The starting design is an antibody Fv set against the phosphocarrier protein HPr from Bacillota, with its VL loops mainly over the target's helices and its VH loops reaching across to a neighboring strand and an acidic loop.

Target sequence: MVEFTTTVGFEEGLHARPAAELVKVCQKALADIKIIKDDLEVNPKSILGILTLGAAHGDKIRILVNGSDENDVAKNLKAFFNK

Starting design: VH: QVQLPESGPRLVKPSETLSLTCSVSGELNSPDHDKWTWIRQHPGKGLEWIGNINKSGKAKYSPSLKTRLTISIDTSKNQFYLRLNSATAADTAVYYCARRALFILDEDDPVFIMDVWGQGTTVTVSS VL: DIVMTQSPLSLPVTPGEPASISCRSSQSDEYDYLSLLLDWYLQKPGQSPQLLIYLLSKRASGVPDRFSGSGSGTYFTLKISRVEAEDVGVYYCMQFFGYLLTFGQGTKVEIK

Co-folded model of the target and the binder:
Amino acid sequence: MVEFTTTVGFEEGLHARPAAELVKVCQKALADIKIIKDDLEVNPKSILGILTLGAAHGDKIRILVNGSDENDVAKNLKAFFNK
Amino acid sequence: QVQLPESGPRLVKPSETLSLTCSVSGELNSPDHDKWTWIRQHPGKGLEWIGNINKSGKAKYSPSLKTRLTISIDTSKNQFYLRLNSATAADTAVYYCARRALFILDEDDPVFIMDVWGQGTTVTVSS
Amino acid sequence: DIVMTQSPLSLPVTPGEPASISCRSSQSDEYDYLSLLLDWYLQKPGQSPQLLIYLLSKRASGVPDRFSGSGSGTYFTLKISRVEAEDVGVYYCMQFFGYLLTFGQGTKVEIK
Repeated sequence: MVEFTTTVGFEEGLHARPAAELVKVCQKALADIKIIKDDLEVNPKSILGILTLGAAHGDKIRILVNGSDENDVAKNLKAFFNK
Repeated sequence: QVQLPESGPRLVKPSETLSLTCSVSGELNSPDHDKWTWIRQHPGKGLEWIGNINKSGKAKYSPSLKTRLTISIDTSKNQFYLRLNSATAADTAVYYCARRALFILDEDDPVFIMDVWGQGTTVTVSS
Repeated sequence: DIVMTQSPLSLPVTPGEPASISCRSSQSDEYDYLSLLLDWYLQKPGQSPQLLIYLLSKRASGVPDRFSGSGSGTYFTLKISRVEAEDVGVYYCMQFFGYLLTFGQGTKVEIK
């Protein structure tokens, strides 16, 4: 299992285009993924999960990746949030 | 059943600070993701979200009020607070506190719902 | 910021007849995700607001099936198939975007 923390750098937060892109990145993964903000844990393979998370610009989130491709998925997610 | 009585002065002079308290019946022993919320209702107008705070003290504010607004929480007293500096007549409203809580739907989809509201307290800003 | 505009602002109704309230958001997105984050509240006379509809079309616990919500894009509708006297009050739409909650200005439903 890979765990890391990142900051939401998108001006619109995890909404609209960033949310749609995040869903696509997560849905390609074989691994299970969880995103955590303020003890709220969501499945980012679900658009409703991402939107309900309500992560805004500057929010810190914790990401957990567990599965056979966990290292590649974590690398892709780190790159996604560093855009 | 959780209850959320609001309290504070009903009359505030212009330029002074509007301060309100929401008392939560029972303990604020809730999930950190619950949003303890302030909403106001202007005379003859609709509802306006002011802001919210979680149990850990992380607050979010309406952009229109952000520069004058502080929301805080004291879990030992089961209370959260609204402070709005530099009050004007435009701040005259009924102020509600509410709980925005998380519910889990089918397939583990989460949704926030404002399931508990206070009964509201009227604050008038007038000289 | 998002502005939610309701129409009509005042809706006199006759018991037993249908009623319809519209809500329009100033904000849309390419993916139409904002339409999922639409709630309806009712504030009965002398009471605090209460949830009617969440996630665009889902009825809250205890809400009769005469209430239905629908919409897409920037246009949303609350319908009451047969108005009852207990349905009087002010109806608000609300949209959630990021951490922001934005209400419509309200539609006052009253018996004519």

Residues are numbered sequentially along each chain, not by an antibody convention. All structures and outcomes here are computed: a model's rating of the interface, rather than an experiment, decides each comparison.

In CDR-L1, VL Tyr31, Tyr33 and Leu37 cover a largely nonpolar patch around the target's Ala20, Ile47 and Leu51, while VL Phe97 rests against the target's His15. In CDR-H3, VH Leu102, Asp109, Pro110 and Phe112 together meet the target's Leu40, Ser46, Leu48, Gly49 and Thr52. VH Asp32 and His33 face the target's Asp39, and VH Lys58 and Lys60 form salt bridges to nearby aspartates. Each variant is compared with the parent, the best design up to that point, which is initially this one.

What does VL D29F do, putting an aromatic ring where an aspartate only grazes the target's Ala16? Predicted affinity is about the same, and the mutation is not kept. Phe29 finds no lasting contact with the target. A hydrophobic side chain helps by being buried, and this one apparently has no surface to settle against.

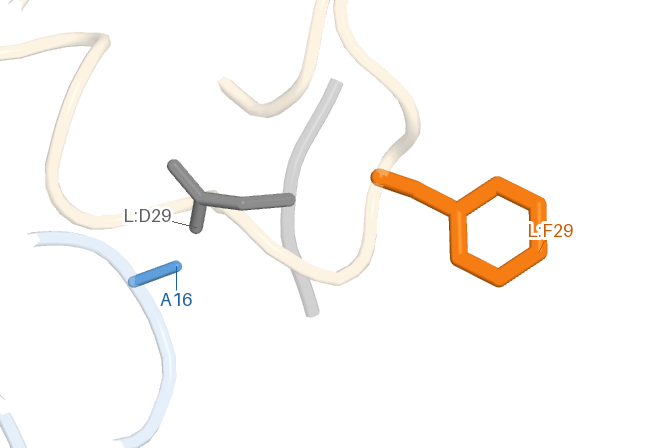
VL D29F beside the target's Ala16, with the old side chain gray, the new one orange and target residues blue. Each close-up shows one of several predicted models, with close polar atoms joined by dashes; a bond that most other predictions lack is treated as absent in the text.

VL Tyr31 lies against the target's Ala16, Arg17 and Ala20; how does Y31K fare? The variant is level with the parent by the score. Lys31 has no stable partner, and VL Glu30 trades its salt bridge with the target's Arg17 for contact with Ala16. The ring and the salt bridge therefore seem to matter less than their appearance suggests.

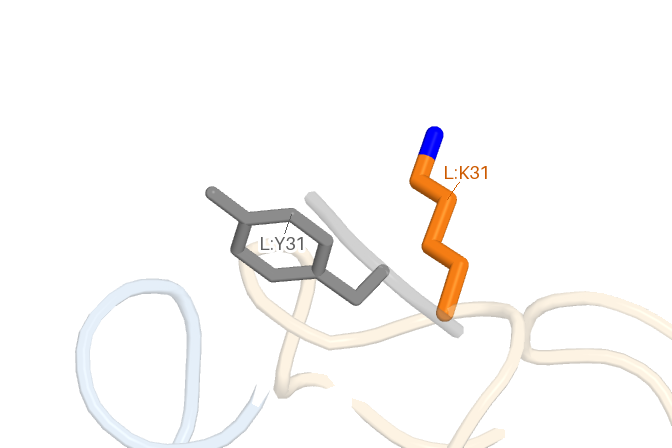
VL Y31K, with the old binder overlaid on the new pose and no target residue near enough to draw.

What happens with VL Y33I, which replaces a ring touching the target's Ala20, Ile47 and Leu51 with a branched aliphatic chain? The modelled interface holds steady. Ile33 still reaches Ile47 and Leu51, and meets Ala16 instead of Ala20. This nonpolar patch probably accepts a hydrophobic group whether or not it is aromatic.

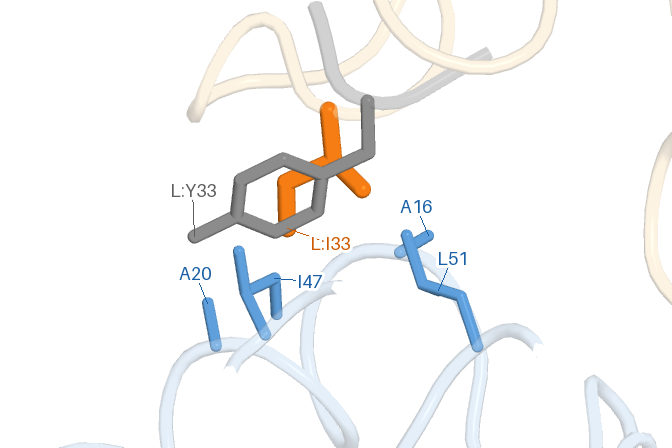
VL Y33I with the target's Ala16, Ala20, Ile47 and Leu51.

How does VL Y31D compare, placing an acid where the tyrosine covers the target's Ala16, Arg17 and Ala20? It is about as likely to bind as the parent, by the model. Asp31 stays against Ala20 and forms a salt bridge with the target's Lys24, while VL Tyr33 shifts from the target's Leu51 to Val23. With tyrosine, lysine and aspartate faring alike, position 31 looks like a permissive edge site.

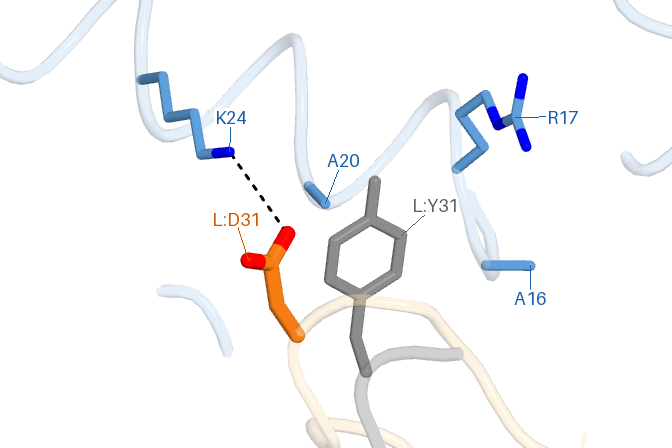
VL Y31D with the target's Ala16, Arg17, Ala20 and Lys24.

VH Asp109 hydrogen-bonds to the target's Ser46 and leans on Leu48; what comes of D109I? Predicted affinity is essentially unchanged. Isoleucine cannot make that side-chain bond and only brushes Leu48, while VL Tyr33 gains a hydrogen bond to the backbone of the target's Ala16. Either the changes offset each other or the bond to Ser46 contributes little.

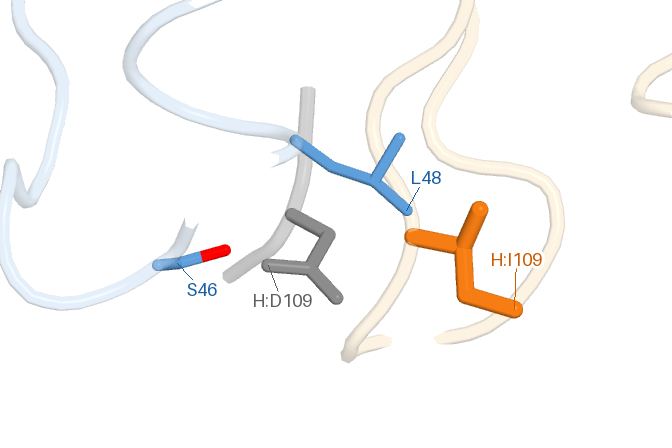
VL-adjacent target residues are not at issue in this view of VH D109I with the target's Ser46 and Leu48.

What is the effect of VL L55A, which trims a CDR-L2 leucine resting on the target's Leu48? The variant is a comparable predicted binder, so the starting design remains the parent. Ala55 no longer keeps contact with the target. The leucine pairing appears dispensable, perhaps because VH Asp109 also covers Leu48.

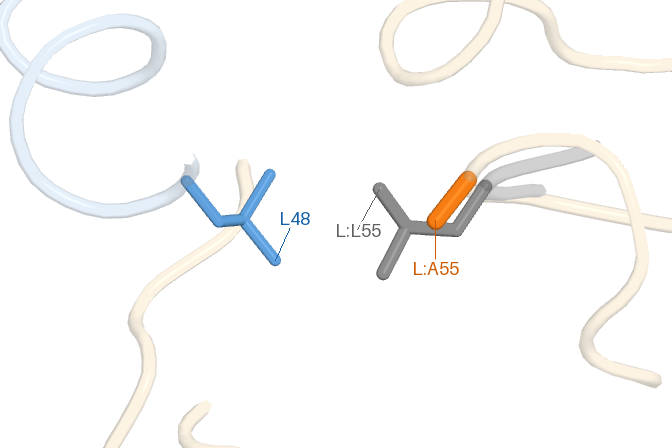
VL L55A with the target's Leu48.

VH Asp32 touches the target's Asp39 and shares a backbone hydrogen bond with it, placing the two carboxylates close together; how does D32S turn out? The modelled interface improves, and this variant becomes the parent. Ser32 has no persistent target contact, and VH Pro110 loses its contact with the target's Gly49. Since the design gains while giving up contacts, the likely reason is relief of repulsion between like charges.

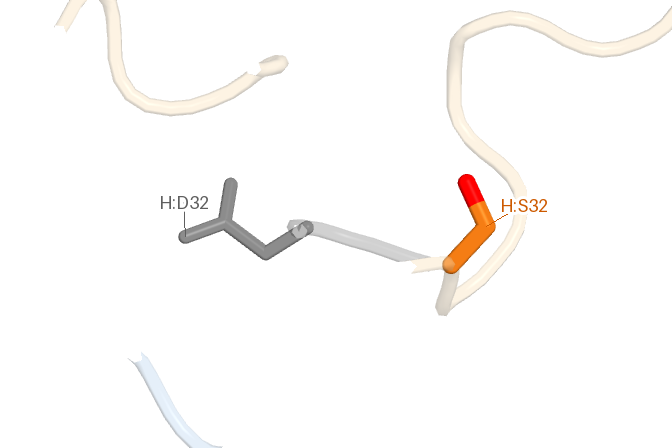
VH D32S, with the old binder superimposed on the new pose and no target residue within drawing range.

In this parent, VL Tyr33 hydrogen-bonds to the backbone of the target's Ala16 and touches Ala16, Ala20, Ile47 and Leu51; what does Y33W do? The score does not separate the two designs, and tyrosine stays. Trp33 retains Ala20, Ile47 and Leu51 but gives up Ala16, and VL Tyr99 leaves the target's Ala56. As with isoleucine, keeping the nonpolar patch covered seems sufficient, and extra bulk brings no evident gain.

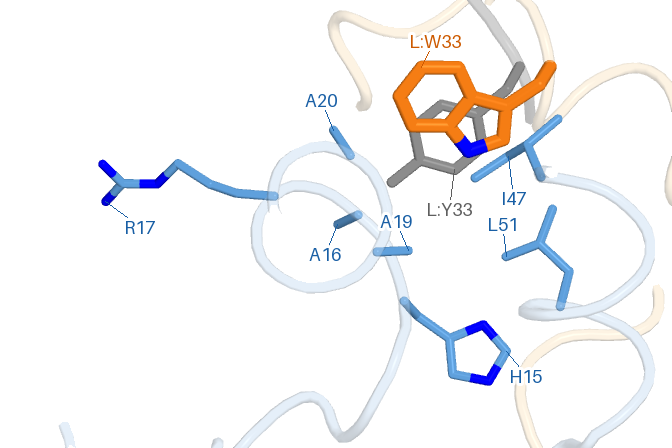
VL Y33W among target residues including Ala16, Ala20, Ile47 and Leu51.

What follows from VH H33V, at a histidine lying against the target's Asp39 and Leu40? The variant is a poorer predicted binder and is discarded. Val33 makes no sustained contact, and CDR-H3 rearranges: VH Leu102 leaves the target's Leu40, and VH Pro110 loses its backbone hydrogen bond to Thr52. VL Tyr99 also parts from the target's Ala56. There are gains, with VH Asp108 bonding to the target's Asn43 and Pro110 touching Leu48 and Gly49, but they do not make up the difference. Valine is probably too short and too nonpolar to partner Asp39.

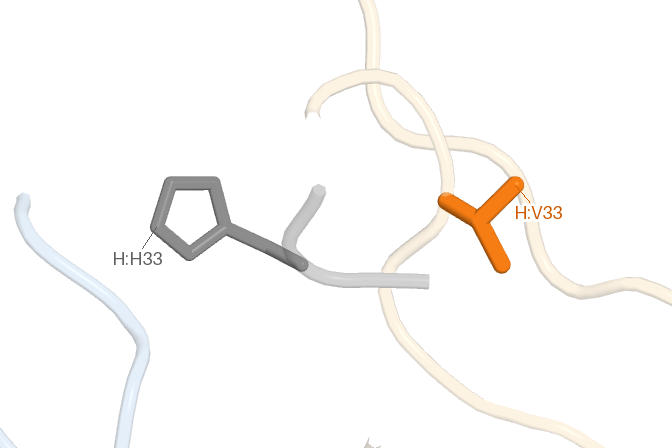
VH H33V, with the old binder overlaid on the new pose and no target residue close enough to show.

VL Leu34 just skims the target's His15; where does L34Q leave the design? Predicted affinity stays about where it is. Gln34 makes only a glancing contact with the target's Leu51, which VL Tyr33 ceases to touch. Neither side chain engages much, which may explain why the switch to a polar group hardly registers.

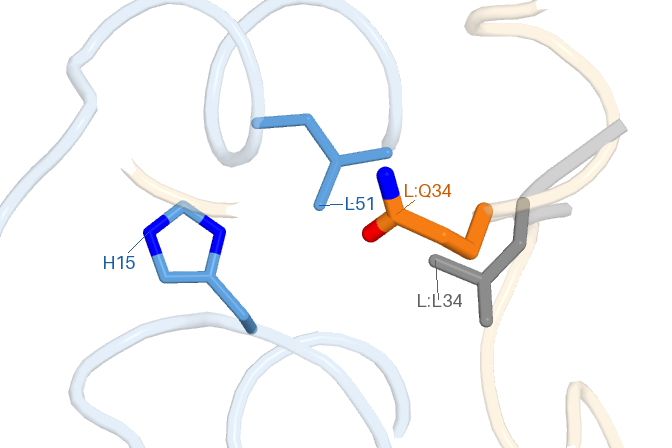
VL L34Q with the target's His15 and Leu51.

What about VL L36F, which enlarges a leucine in slight contact with the target's Ile47? By the model, the variant is neither more nor less likely to bind, and it is set aside. Phe36 does settle against Ile47 and Leu48. The chemistry suits these hydrophobic residues, so the contacts alone do not explain the flat result.

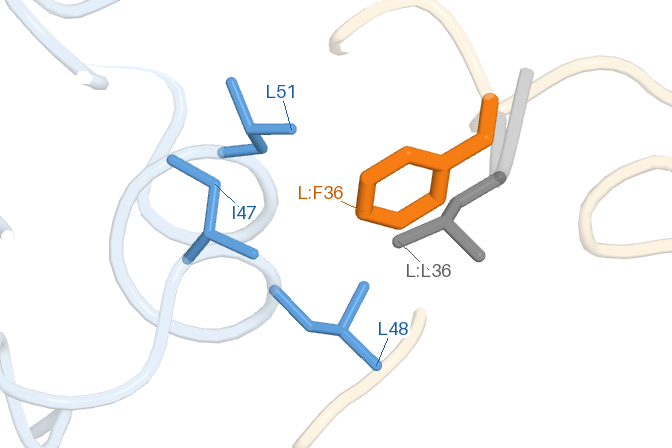
VL L36F with the target's Ile47, Leu48 and Leu51.

VL Gly98, in CDR-L3, makes a backbone hydrogen bond with the target's His15; how does G98L perform? It is superior by the score and becomes the parent, carrying VH D32S with it. Leu98 lies against His15 in place of the hydrogen bond, while VL Tyr33 loses contact with the target's Leu51. Glycine has no side chain to bury, so leucine plausibly fills vacant space beside the histidine ring, enough to outweigh those losses.

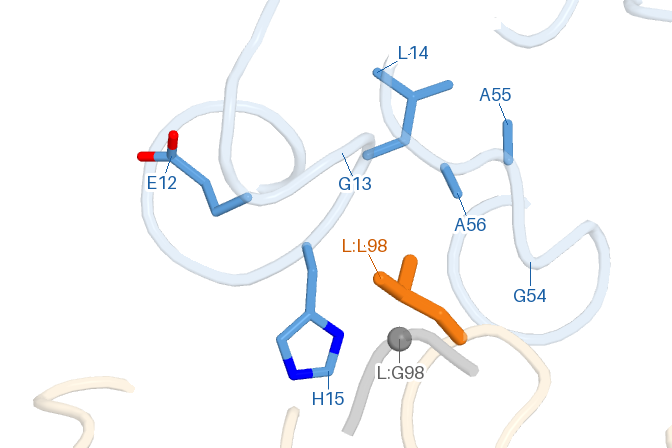
VL G98L among target residues including His15, Gly54, Ala55 and Ala56.

What does VH D108N do, neutralizing a CDR-H3 aspartate that has no regular contact with the target? The modelled interface neither improves nor deteriorates. Asn108 is just as unengaged. Unlike VH Asp32, this acid has no close like charge on the target, so there is presumably no clash to relieve.

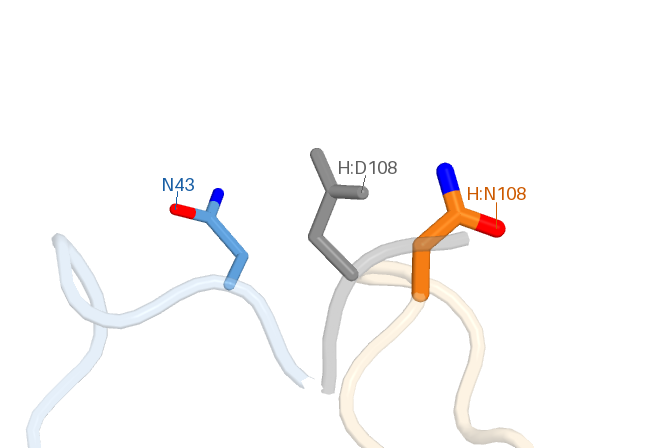
VH D108N near the target's Asn43.

How does VH D108H fare, giving that same unpartnered aspartate's place to an imidazole ring? The variant matches the parent as a predicted binder, and aspartate is retained. His108 also fails to establish a contact. In this pose the position seems to lie outside the working interface.

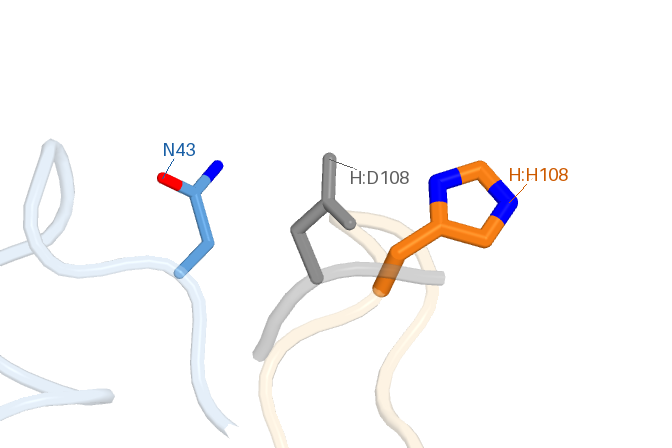
VH D108H near the target's Asn43.

What results from VH H33K, which puts a long basic side chain where histidine touches the target's Asp39 and Leu40? Predicted affinity is higher, and the mutation is kept. Lys33 stays against Asp39 but leaves Leu40. VL Tyr33 gains contact with the target's Ala16, Ala19 and Leu51, while VH Lys58 loses its salt bridge to Asp38. Both valine and lysine give up Leu40, so the difference between them more likely lies in reaching Asp39. A positive charge should suit this acidic loop, although Lys33 forms no salt bridge in the model, and the closer fit of VL Tyr33 may contribute.

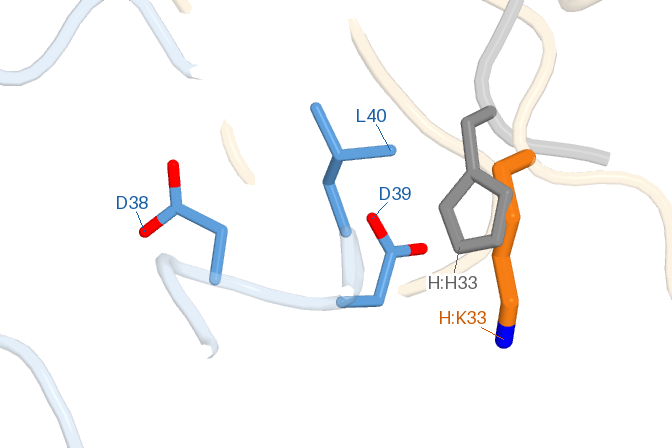
VH H33K with the target's Asp38, Asp39 and Leu40.

The best design overall combines VH D32S/H33K with VL G98L. It is a far better predicted binder than the starting design, and the model is confident in its interface.

Final design: VH: QVQLPESGPRLVKPSETLSLTCSVSGELNSPSKDKWTWIRQHPGKGLEWIGNINKSGKAKYSPSLKTRLTISIDTSKNQFYLRLNSATAADTAVYYCARRALFILDEDDPVFIMDVWGQGTTVTVSS VL: DIVMTQSPLSLPVTPGEPASISCRSSQSDEYDYLSLLLDWYLQKPGQSPQLLIYLLSKRASGVPDRFSGSGSGTYFTLKISRVEAEDVGVYYCMQFFLYLLTFGQGTKVEIK

In this complex VL Leu98 touches the target's Gly54 and Ala56 as well as His15, and VH Asn54 joins Lys33 at the target's Asp39, contributing a hydrogen bond.

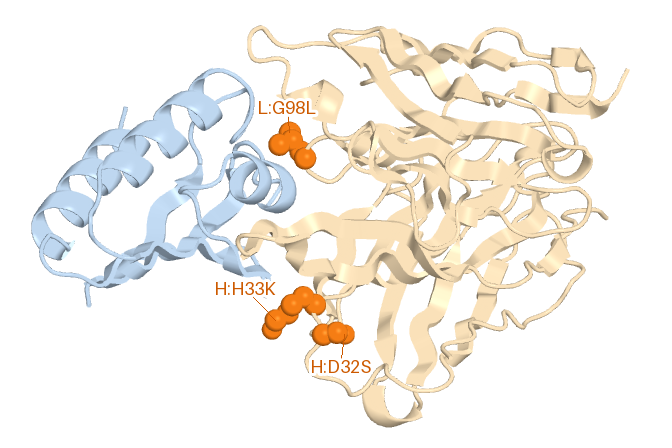
The whole final complex, with the target pale blue, the binder pale orange and side chains that differ from the start as orange spheres.

For this target, the predictions favor a binder that complements the acidic loop around Asp39 and fills the space beside His15. That means a small neutral residue at VH 32, a long basic one at VH 33 and a hydrophobic side chain such as leucine at VL 98. They disfavor an acid at VH 32 and a short nonpolar residue such as valine at VH 33.

The modelled interface also rests on VH Leu102, Pro110 and Phe112 over the target's Leu40 and Thr52, VL Leu37 on Leu51 and VL Phe97 on His15, though none of these is tested by mutation. VL 33 covers the target's Ile47 patch about equally well as tyrosine, isoleucine or tryptophan. The substitutions tried at VL 29, 31, 34, 36 and 55 and at VH 108 and 109 make little predicted difference, so an added contact or salt bridge is not in itself a reason to expect tighter binding.